Client: The target is a PaaI family thioesterase from a Syntrophomonadaceae bacterium, and the binder is a nanobody.

Target sequence: MSAKGKDVKEAFLQALGEWPQCSLFMQSRMISALPEEGSMTISFPVLNTYANPAGSMQAGFYSAAFDNVFGPLCYMATGTPHSVAINLNTEYHRPAFPGDELTITARVVQSGRRKVFMTAKAYNQHDKLVATSSCNYLLLNHNN

Starting nanobody: EVQLVESGGGLVQAGGSLRLSCVASGITKDRGFLAWYRQPPGNERDWVATIFTKATLYADSVKGRFTVSRDNAKNTLYLQMNSLEPEDTATYYCWDAQYKIWGQGTLVTVSS

In silico complex, binder last:
């Protein structure tokens, strides 16, 4: 039996309400939300303000973009926005430059009662792999 | 261990109503996307409805007739099915996105 992934982008955005300021700063644009696959795809323009002196996107901004996908993905998968990253590991494979568009797809690999392990890939507008990332989020205790 | 158990299926005449329940055990209270699917005899499993917090989505074939809801205190997902038609005959399953698990299903038969 197969369960085809239903894109729930519209329902997710309604439930989220306002994007966090960090997501707005990076101009996050949701492409898809597929809870049955445990995946979410968000795109980001590479802004001029991300450039290092050599003109390419500074390494730290890749991690920020990844975390702006992992956060919403964790919320979609668990129903709670109350989590913290324990780690965030990013590998860089290709430079990105202002004017590029990064499309990041993240997936839940393992979800337990307290921890969610996620991985992601970032592709540029030419479908070239730019960076990869992985993280563990810890779900915070709350009164339920 | 995490389990989902559906109930409320049965035989009903066209135009009738049923309420399905899906009770979760071994799960804490906050939950990701929850969904109902159905599998008509001899066919693949089809999406019916999804709920996340208070946001809901429905398949076109059930809009206006089916309502999905949840009671977090009871860890229970509901599907209220009104104005049932023979094509609604199927085994109905609930699905939990966080744990990626299915229930065992509950059979709904709608007679003409």
């Amino acid at each position: 039996m197969s369960a085809k992934g239903k894109d729930v982008k519209e329902a997710f955005l309604q439930a989220l309400g306002e994007w966090p300021q960090c997501s707005l700063f990076m101009q996050s644009r949701m492409i898809s939300a597929l809870p049955e696959e445990g995946s979410m795809t968000i795109s980001f323009p590479v802004l001029n303000t991300y450039a290092n002196p050599a003109g390419s996107m500074q390494a730290g901004f890749y991690s920020a973009a990844f975390d702006n996908v992992f956060g919403p993905l964790c919320y979609m998968a668990t129903g709670t926005p109350h989590s913290v990253a324990i780690n965030l590991n990013t590998e860089y494979h290709r430079p990105a430059f202002p004017g590029d568009e990064l499309t990041i797809t993240a997936r839940v690999v393992q979800s337990g009662r307290r921890k969610v392990f996620m991985t992601a890939k970032a592709y540029n507008q030419h479908d070239k792999l730019v960076a990869t990332s992985s993280c563990n989020y810890l779900l915070l205790n709350h009164n339920n | 261990e995490v389990q989902l158990v559906e109930s409320g299926g049965g035989l009903v005449q066209a135009g009738g109503s049923l309420r399905l329940s899906c009770v979760a055990s071994g799960i804490t209270k906050d939950r990701g996307f929850l969904a109902w699917y159905r599998q008509p005899p001899g066919n693949e499993r089809d999406w019916v409805a999804t709920i996340f917090t208070k946001a809901t989505l429905y398949a076109d074939s059930v809009k206006g007739r089916f309502t999905v809801s949840r009671d977090n205190a009871k860890n229970t997902l509901y599907l209220q099915m009104n104005s049932l038609e023979p094509e609604d005959t199927a085994t109905y399953y609930c699905w939990d996105a966080q744990y990626k698990i299915w229930g065992q299903g509950t059979l709904v038969t709608v007679s003409s």

What is the site like?

Consultant: It spans helices bearing Phe12, Pro35, Tyr75 and Met76, with nearby loops and strands. Numbering is sequential along each chain, not by an antibody scheme. All structures and outcomes here are computed predictions, not assay results. Each candidate is compared with the reference, the best design so far.

Client: Would Gly32Glu/Phe33Met/Phe52Tyr leave the nanobody binding any differently from the start?

Consultant: Yes, more weakly, by prediction. CDR1 gains a charge and loses a ring, while CDR2 gains a hydroxyl. Neither design can be placed reliably on the target, so contacts cannot explain it.

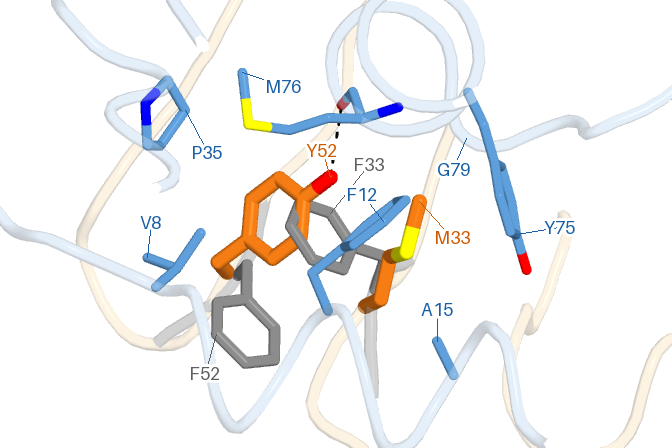
Phe52Tyr and Phe33Met, with the old binder overlaid on the new pose, old side chains gray, new ones orange, and target residues including Phe12, Pro35 and Met76 blue. Here and below, any dashes link polar atoms that lie close in one sampled model; a bond that most other predictions lack is treated as absent in the text.

Client: Tell me plainly whether Asp30Ser/Phe52Met helps or harms binding.

Consultant: It harms predicted binding. CDR1 loses an acid and CDR2 trades a ring for a flexible chain, with the pose still uncertain.

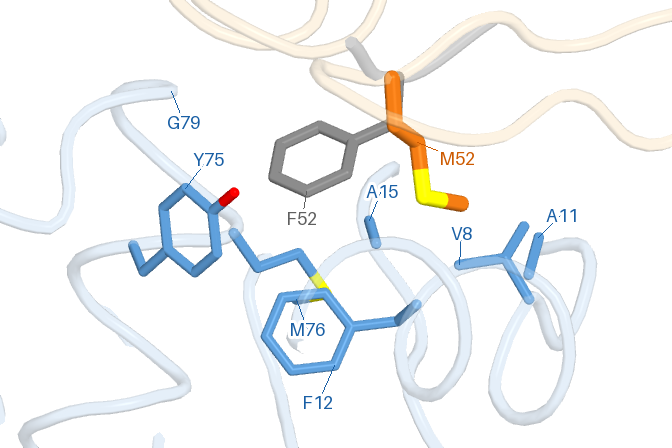
Phe52Met near target Phe12, Tyr75 and Met76.

Client: Is Gly26Trp/Phe33Asp/Lys100Arg likely to hurt the interaction?

Consultant: Yes, it is expected to. CDR1 gains bulk at one position and swaps a ring for an acid at another, while CDR3 keeps its positive charge. Their effects cannot be separated.

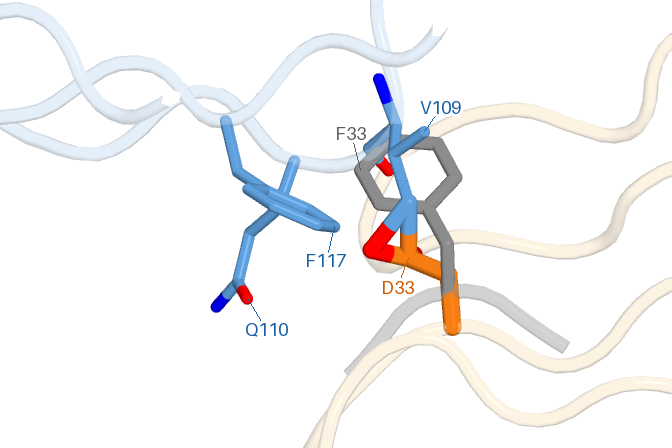
Phe33Asp, overlaid on the new pose, with target Val109, Gln110 and Phe117.

Client: Does Arg31Asp/Phe52Gln strengthen the nanobody's hold?

Consultant: No, modelled binding gets weaker. A CDR1 charge reverses and a CDR2 ring becomes a polar amide, with no dependable contacts to interpret.

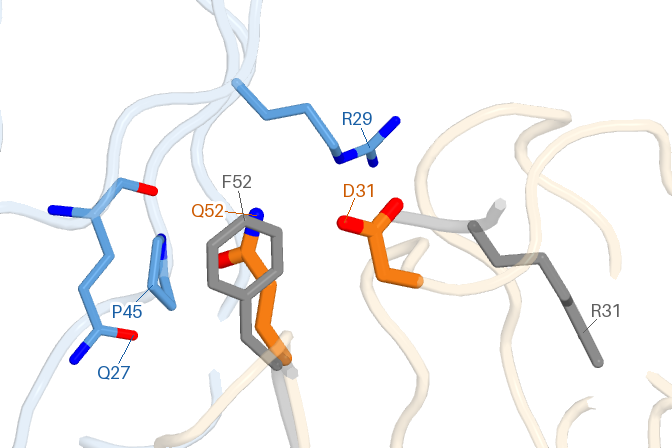
Phe52Gln and Arg31Asp, overlaid on the new pose, with target Gln27, Arg29 and Pro45.

Client: Quick question: does Gln98Met make it bind better?

Consultant: No, it is predicted to bind worse. Replacing this CDR3 amide with a nonpolar chain leaves the placement unresolved.

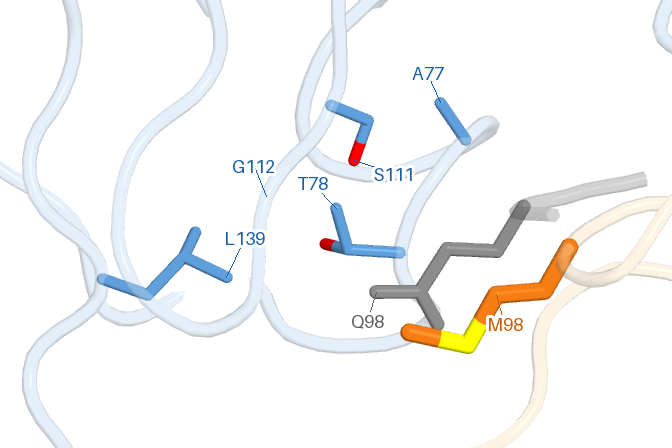
Gln98Met near target Ala77, Thr78 and Ser111.

Client: Would Lys29Asp/Asp30Arg/Phe52Tyr bind any differently from the reference?

Consultant: Yes, more weakly in the model. Neighbouring CDR1 charges trade places and the CDR2 ring gains a hydroxyl, but no trustworthy pose shows which matters.

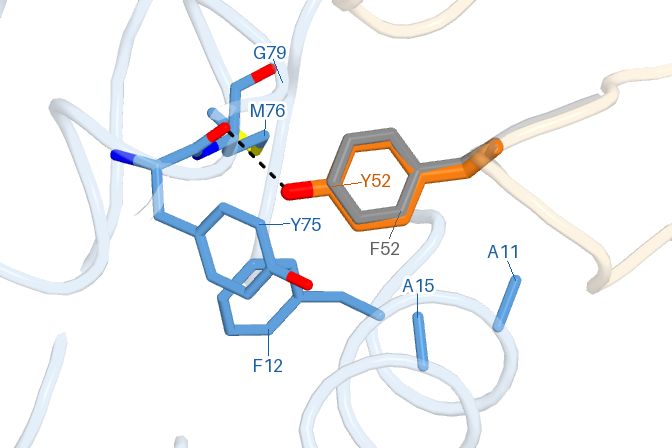
Phe52Tyr near target Phe12, Ala15 and Tyr75.

Client: Does Ala55Asp/Lys100Gln help or harm?

Consultant: It harms computed binding. These CDR2 and CDR3 substitutions both make the nanobody more negative, though nothing establishes that as the cause.

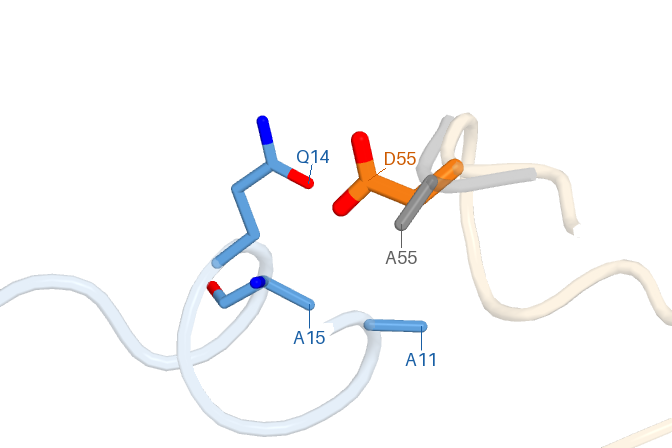
Ala55Asp near target Ala11, Gln14 and Ala15.

Client: Could you tell me whether Phe52Met/Gln98Arg is likely to hurt?

Consultant: Yes, the prediction is that it hurts. CDR2 loses its phenyl ring and CDR3 gains a positive charge, and the binding position remains unclear.

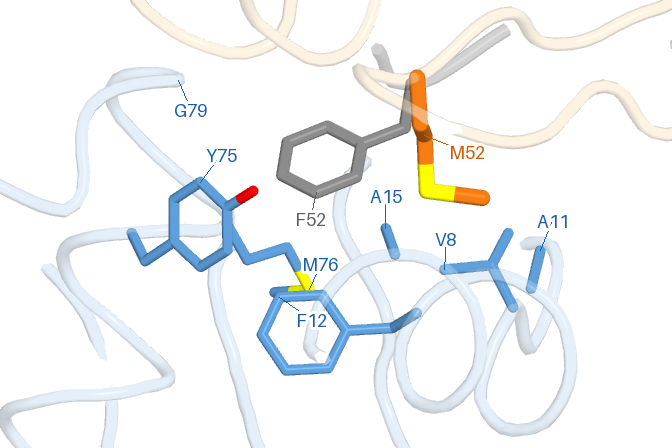
Phe52Met beside target Val8, Phe12 and Met76.

Client: Does Leu57Arg strengthen the hold on the target?

Consultant: No, predicted binding weakens. This CDR2 position may prefer a nonpolar side chain to a charged one, although no reliable contacts confirm that. The starting design remains the reference.

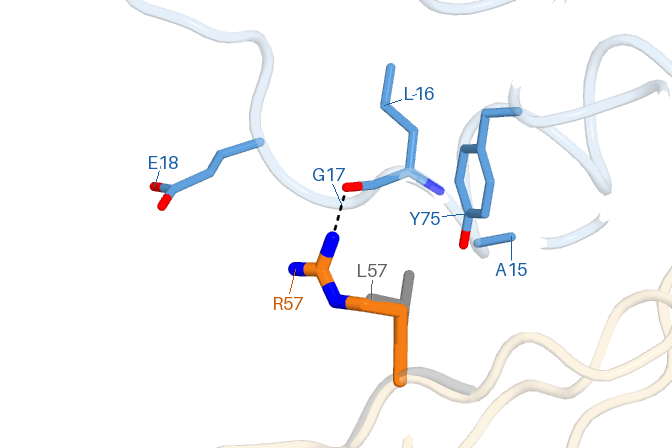
Leu57Arg, overlaid on the new pose, with target Ala15, Glu18 and Tyr75.

Client: Does Ala55Val make it bind better?

Consultant: Yes, predicted binding goes up, and this becomes the reference. Where the pose was uncertain, Val55 in CDR2 now rests against target Ala11, Gln14 and Ala15. Its extra methyl groups plausibly fill space beside the small alanines of that helix.

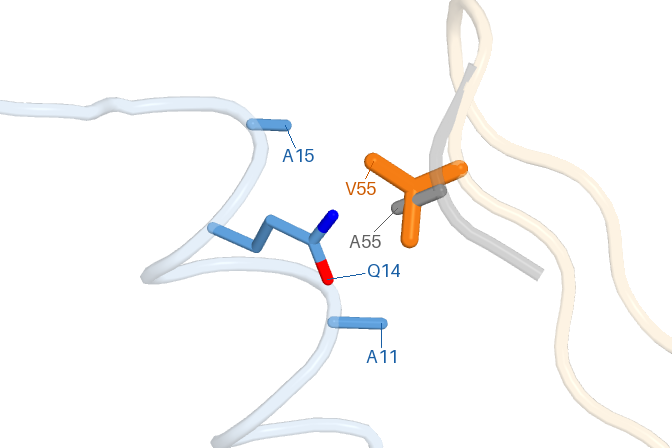
Ala55Val near target Ala11, Gln14 and Ala15.

Client: With Val55 in place, would Gln98Met change binding?

Consultant: Yes, it is modelled as weaker. The reference's Gln98 lies against target Ala77 and Thr78. With methionine the pose becomes unreliable, for reasons the contacts do not reveal.

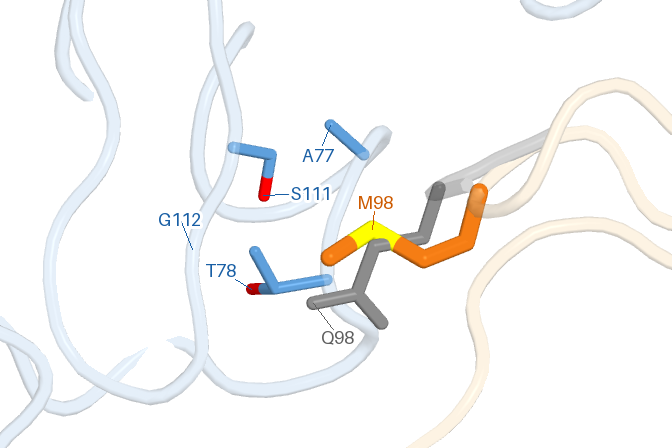
Gln98Met beside target Ala77, Thr78 and Gly112.

Client: Tell me plainly whether Phe33Tyr helps or harms.

Consultant: It harms, by prediction. Phe33 in CDR1 sits among target Val8, Phe12, Pro35 and Met76, whereas the tyrosine candidate has no settled placement. In this reference, that nonpolar patch may accommodate a hydroxyl poorly.

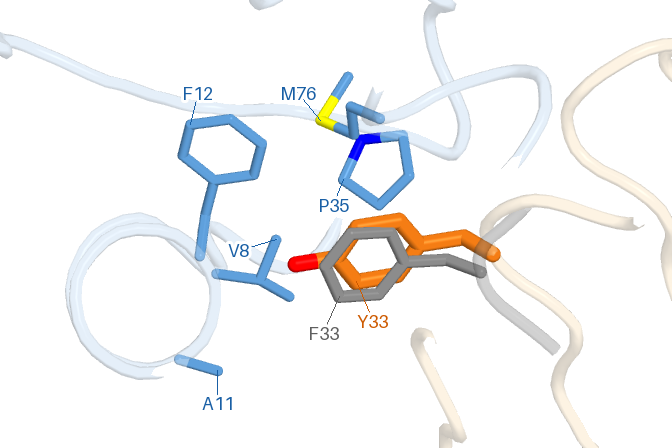
Phe33Tyr near target Val8, Phe12, Pro35 and Met76.

Client: Is Gly26Gln/Asp30His/Gln98Ile likely to hurt the interaction?

Consultant: Yes, the predicted loss is large. In the reference, Gly26 makes no lasting contact, Asp30 meets target Thr80, and Gln98 meets target Ala77 and Thr78. The candidate lacks a dependable pose, and no single substitution can be blamed.

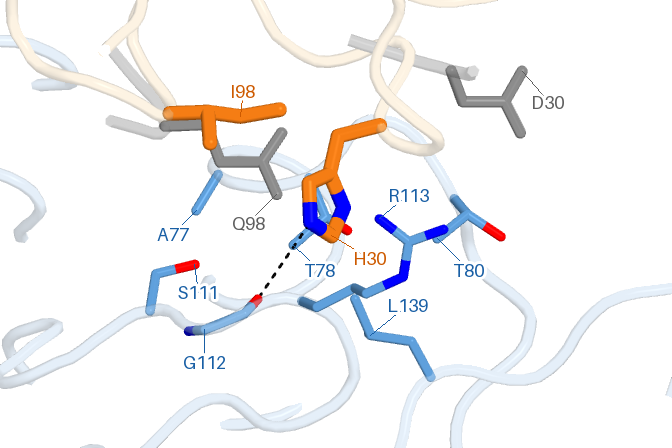
Gln98Ile and Asp30His near target Ala77, Thr78 and Thr80.

Client: Does Asp30Tyr/Phe52Leu strengthen the hold?

Consultant: No, computed binding gets far weaker. The reference's Phe52 nestles among target Phe12, Ala15, Tyr75, Met76 and Gly79. Leucine may fill that space poorly, or tyrosine may crowd target Thr80, but the new pose is too uncertain to tell.

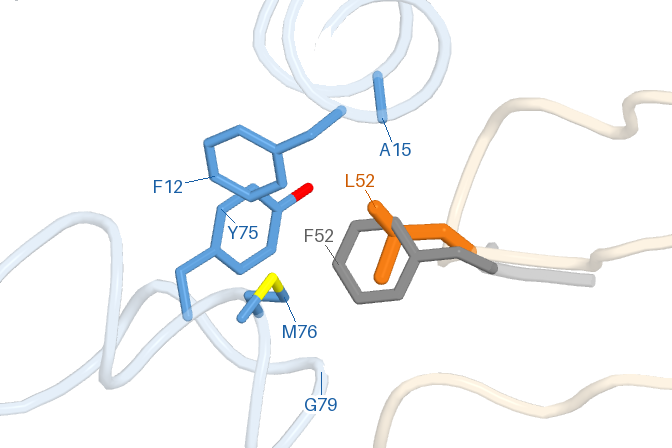
Phe52Leu near target Phe12, Tyr75 and Met76.

Client: Quickly, does Lys100Leu improve binding?

Consultant: No, it is predicted to bind far worse. Lys100 in CDR3 hydrogen-bonds to the backbone of target Val108. Leucine's side chain cannot, and the pose loses its definition, suggesting that this bond is an anchor.

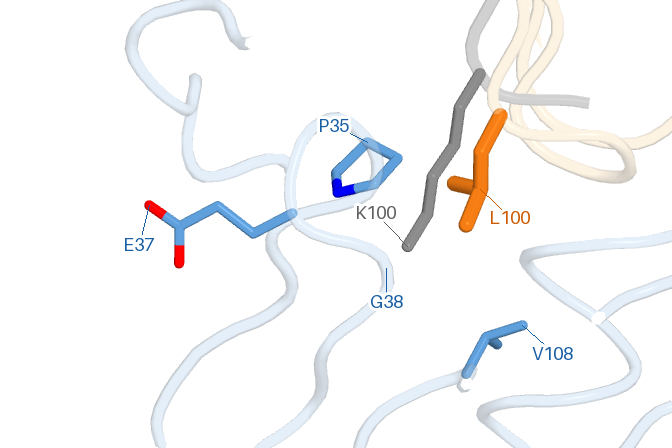
Lys100Leu near target Pro35, Glu37 and Val108.

Client: Would Phe33Tyr/Ala97Leu/Gln98Met bind any differently from the reference?

Consultant: Yes, more strongly in the model, and all three are carried forward. In CDR3, Ala97 touches only target Pro35, while Leu97 also reaches Gly38, Met76 and Ala77. Met98 keeps target Ala77 and Thr78 and adds Ser111, hydrogen-bonding to it through its own backbone. Tyr33 gives up target Phe12 but forms a backbone-to-backbone hydrogen bond with Met76.

Elsewhere, the nanobody's Tyr99 and Lys100 gain packing against target Ser111 and Val108 respectively, while its Asp30 and Phe52 lose packing against Thr80 and Gly79. Since Phe33Tyr and Gln98Met each fare worse alone, context matters. Leu97 may seat the loops so that they fit, but no candidate isolates it.

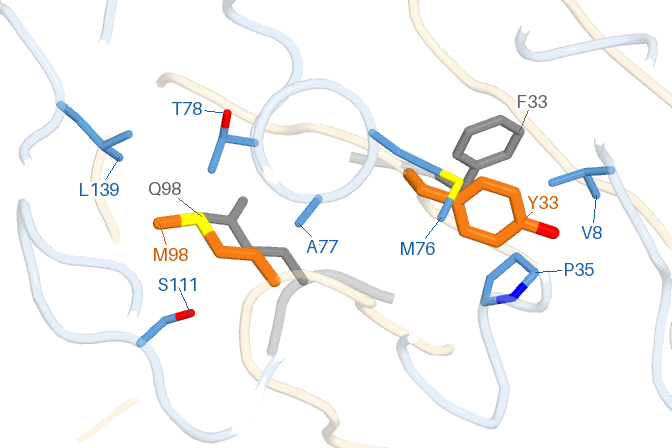
Gln98Met and Phe33Tyr near target Pro35, Met76 and Ser111.

Client: Plainly, does Asp30Asn/Thr53Arg help or harm?

Consultant: It helps predicted binding and becomes the reference. Thr53 in CDR2 simply leans on target Tyr75. The longer Arg53 lies against Tyr75 and Gly79, hydrogen-bonding to the former and to the latter's backbone. The nanobody's Asp30 only grazes target Thr78 and His142, and Asn30 just brushes Thr78, Thr80 and Leu139. Arginine's reach offers a plausible explanation, but removing the acid could also contribute.

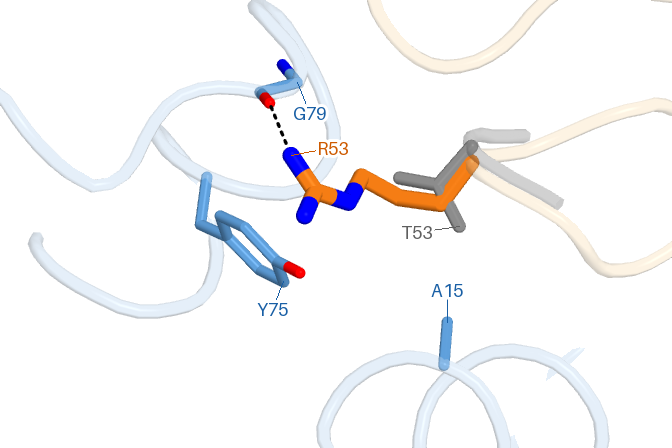
Thr53Arg near target Ala15, Tyr75 and Gly79.

Client: Is Phe52Trp/Leu97Met likely to hurt the interaction?

Consultant: No, it is expected to help, and both are kept. Like the phenylalanine, Trp52 contacts target Phe12, Ala15, Tyr75 and Met76, but it adds hydrogen bonding to the backbone of the last two, presumably through its ring NH. Met97 keeps leucine's neighbours, while Val55 loses contact with target Gln14 and Ala15. The gain could reflect the new bonding, methionine's flexibility, or both.

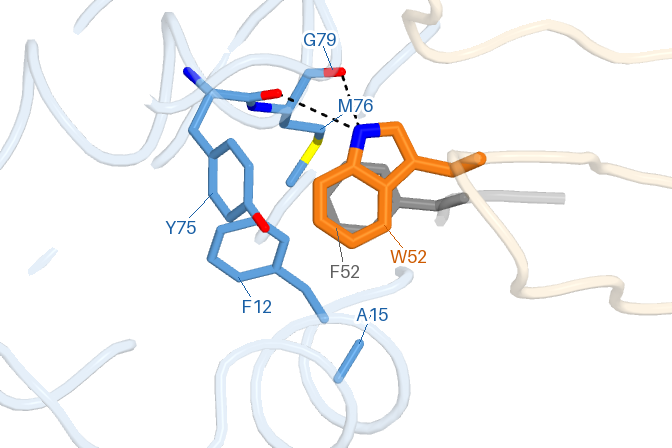
Phe52Trp near target Phe12, Tyr75 and Met76.

Client: Which design is best overall?

Consultant: That last candidate, which differs from the start by Asp30Asn/Phe33Tyr/Phe52Trp/Thr53Arg/Ala55Val/Ala97Met/Gln98Met. It is predicted to bind far better, with a confidently modelled interface.

Final sequence: EVQLVESGGGLVQAGGSLRLSCVASGITKNRGYLAWYRQPPGNERDWVATIWRKVTLYADSVKGRFTVSRDNAKNTLYLQMNSLEPEDTATYYCWDMMYKIWGQGTLVTVSS

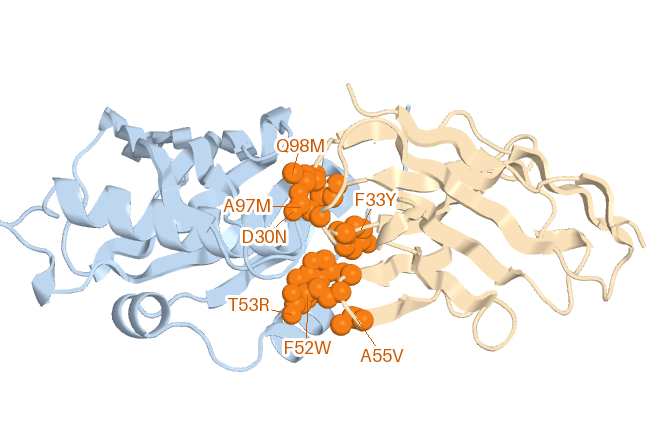
The whole final complex, with the target pale blue, the binder pale orange, and side chains that differ from the start as orange spheres.

Client: What does this target want from a binder?

Consultant: The predictions favor nonpolar packing around target Phe12, Pro35 and Met76, edged by hydrogen bonds to exposed backbone. On the nanobody, that means aromatics at 33 and 52, the latter ideally also a hydrogen-bond donor, and sizeable nonpolar chains at 97 and 98. Tyr33 and Met98 are favored only in combination with a larger residue at 97. Long donors suit the edges: Arg53 for target Tyr75 and Gly79, and Lys100 for target Val108.

The nanobody's Val55 appears to help establish the pose, though its contacts later recede, and Leu57 covers target Val8 and Ala11. Further support comes from Gly32 bonding to target Thr78, Trp95 bonding to target Pro35, and framework Arg45, Trp47 and Trp102 meeting the target's N-terminus.

The predictions disfavor leucine at 100 and arginine at 57. Every candidate lacking a ring at 33 or 52 also fares worse, although each carries other substitutions, so keeping those aromatics is a sensible precaution rather than a proven rule.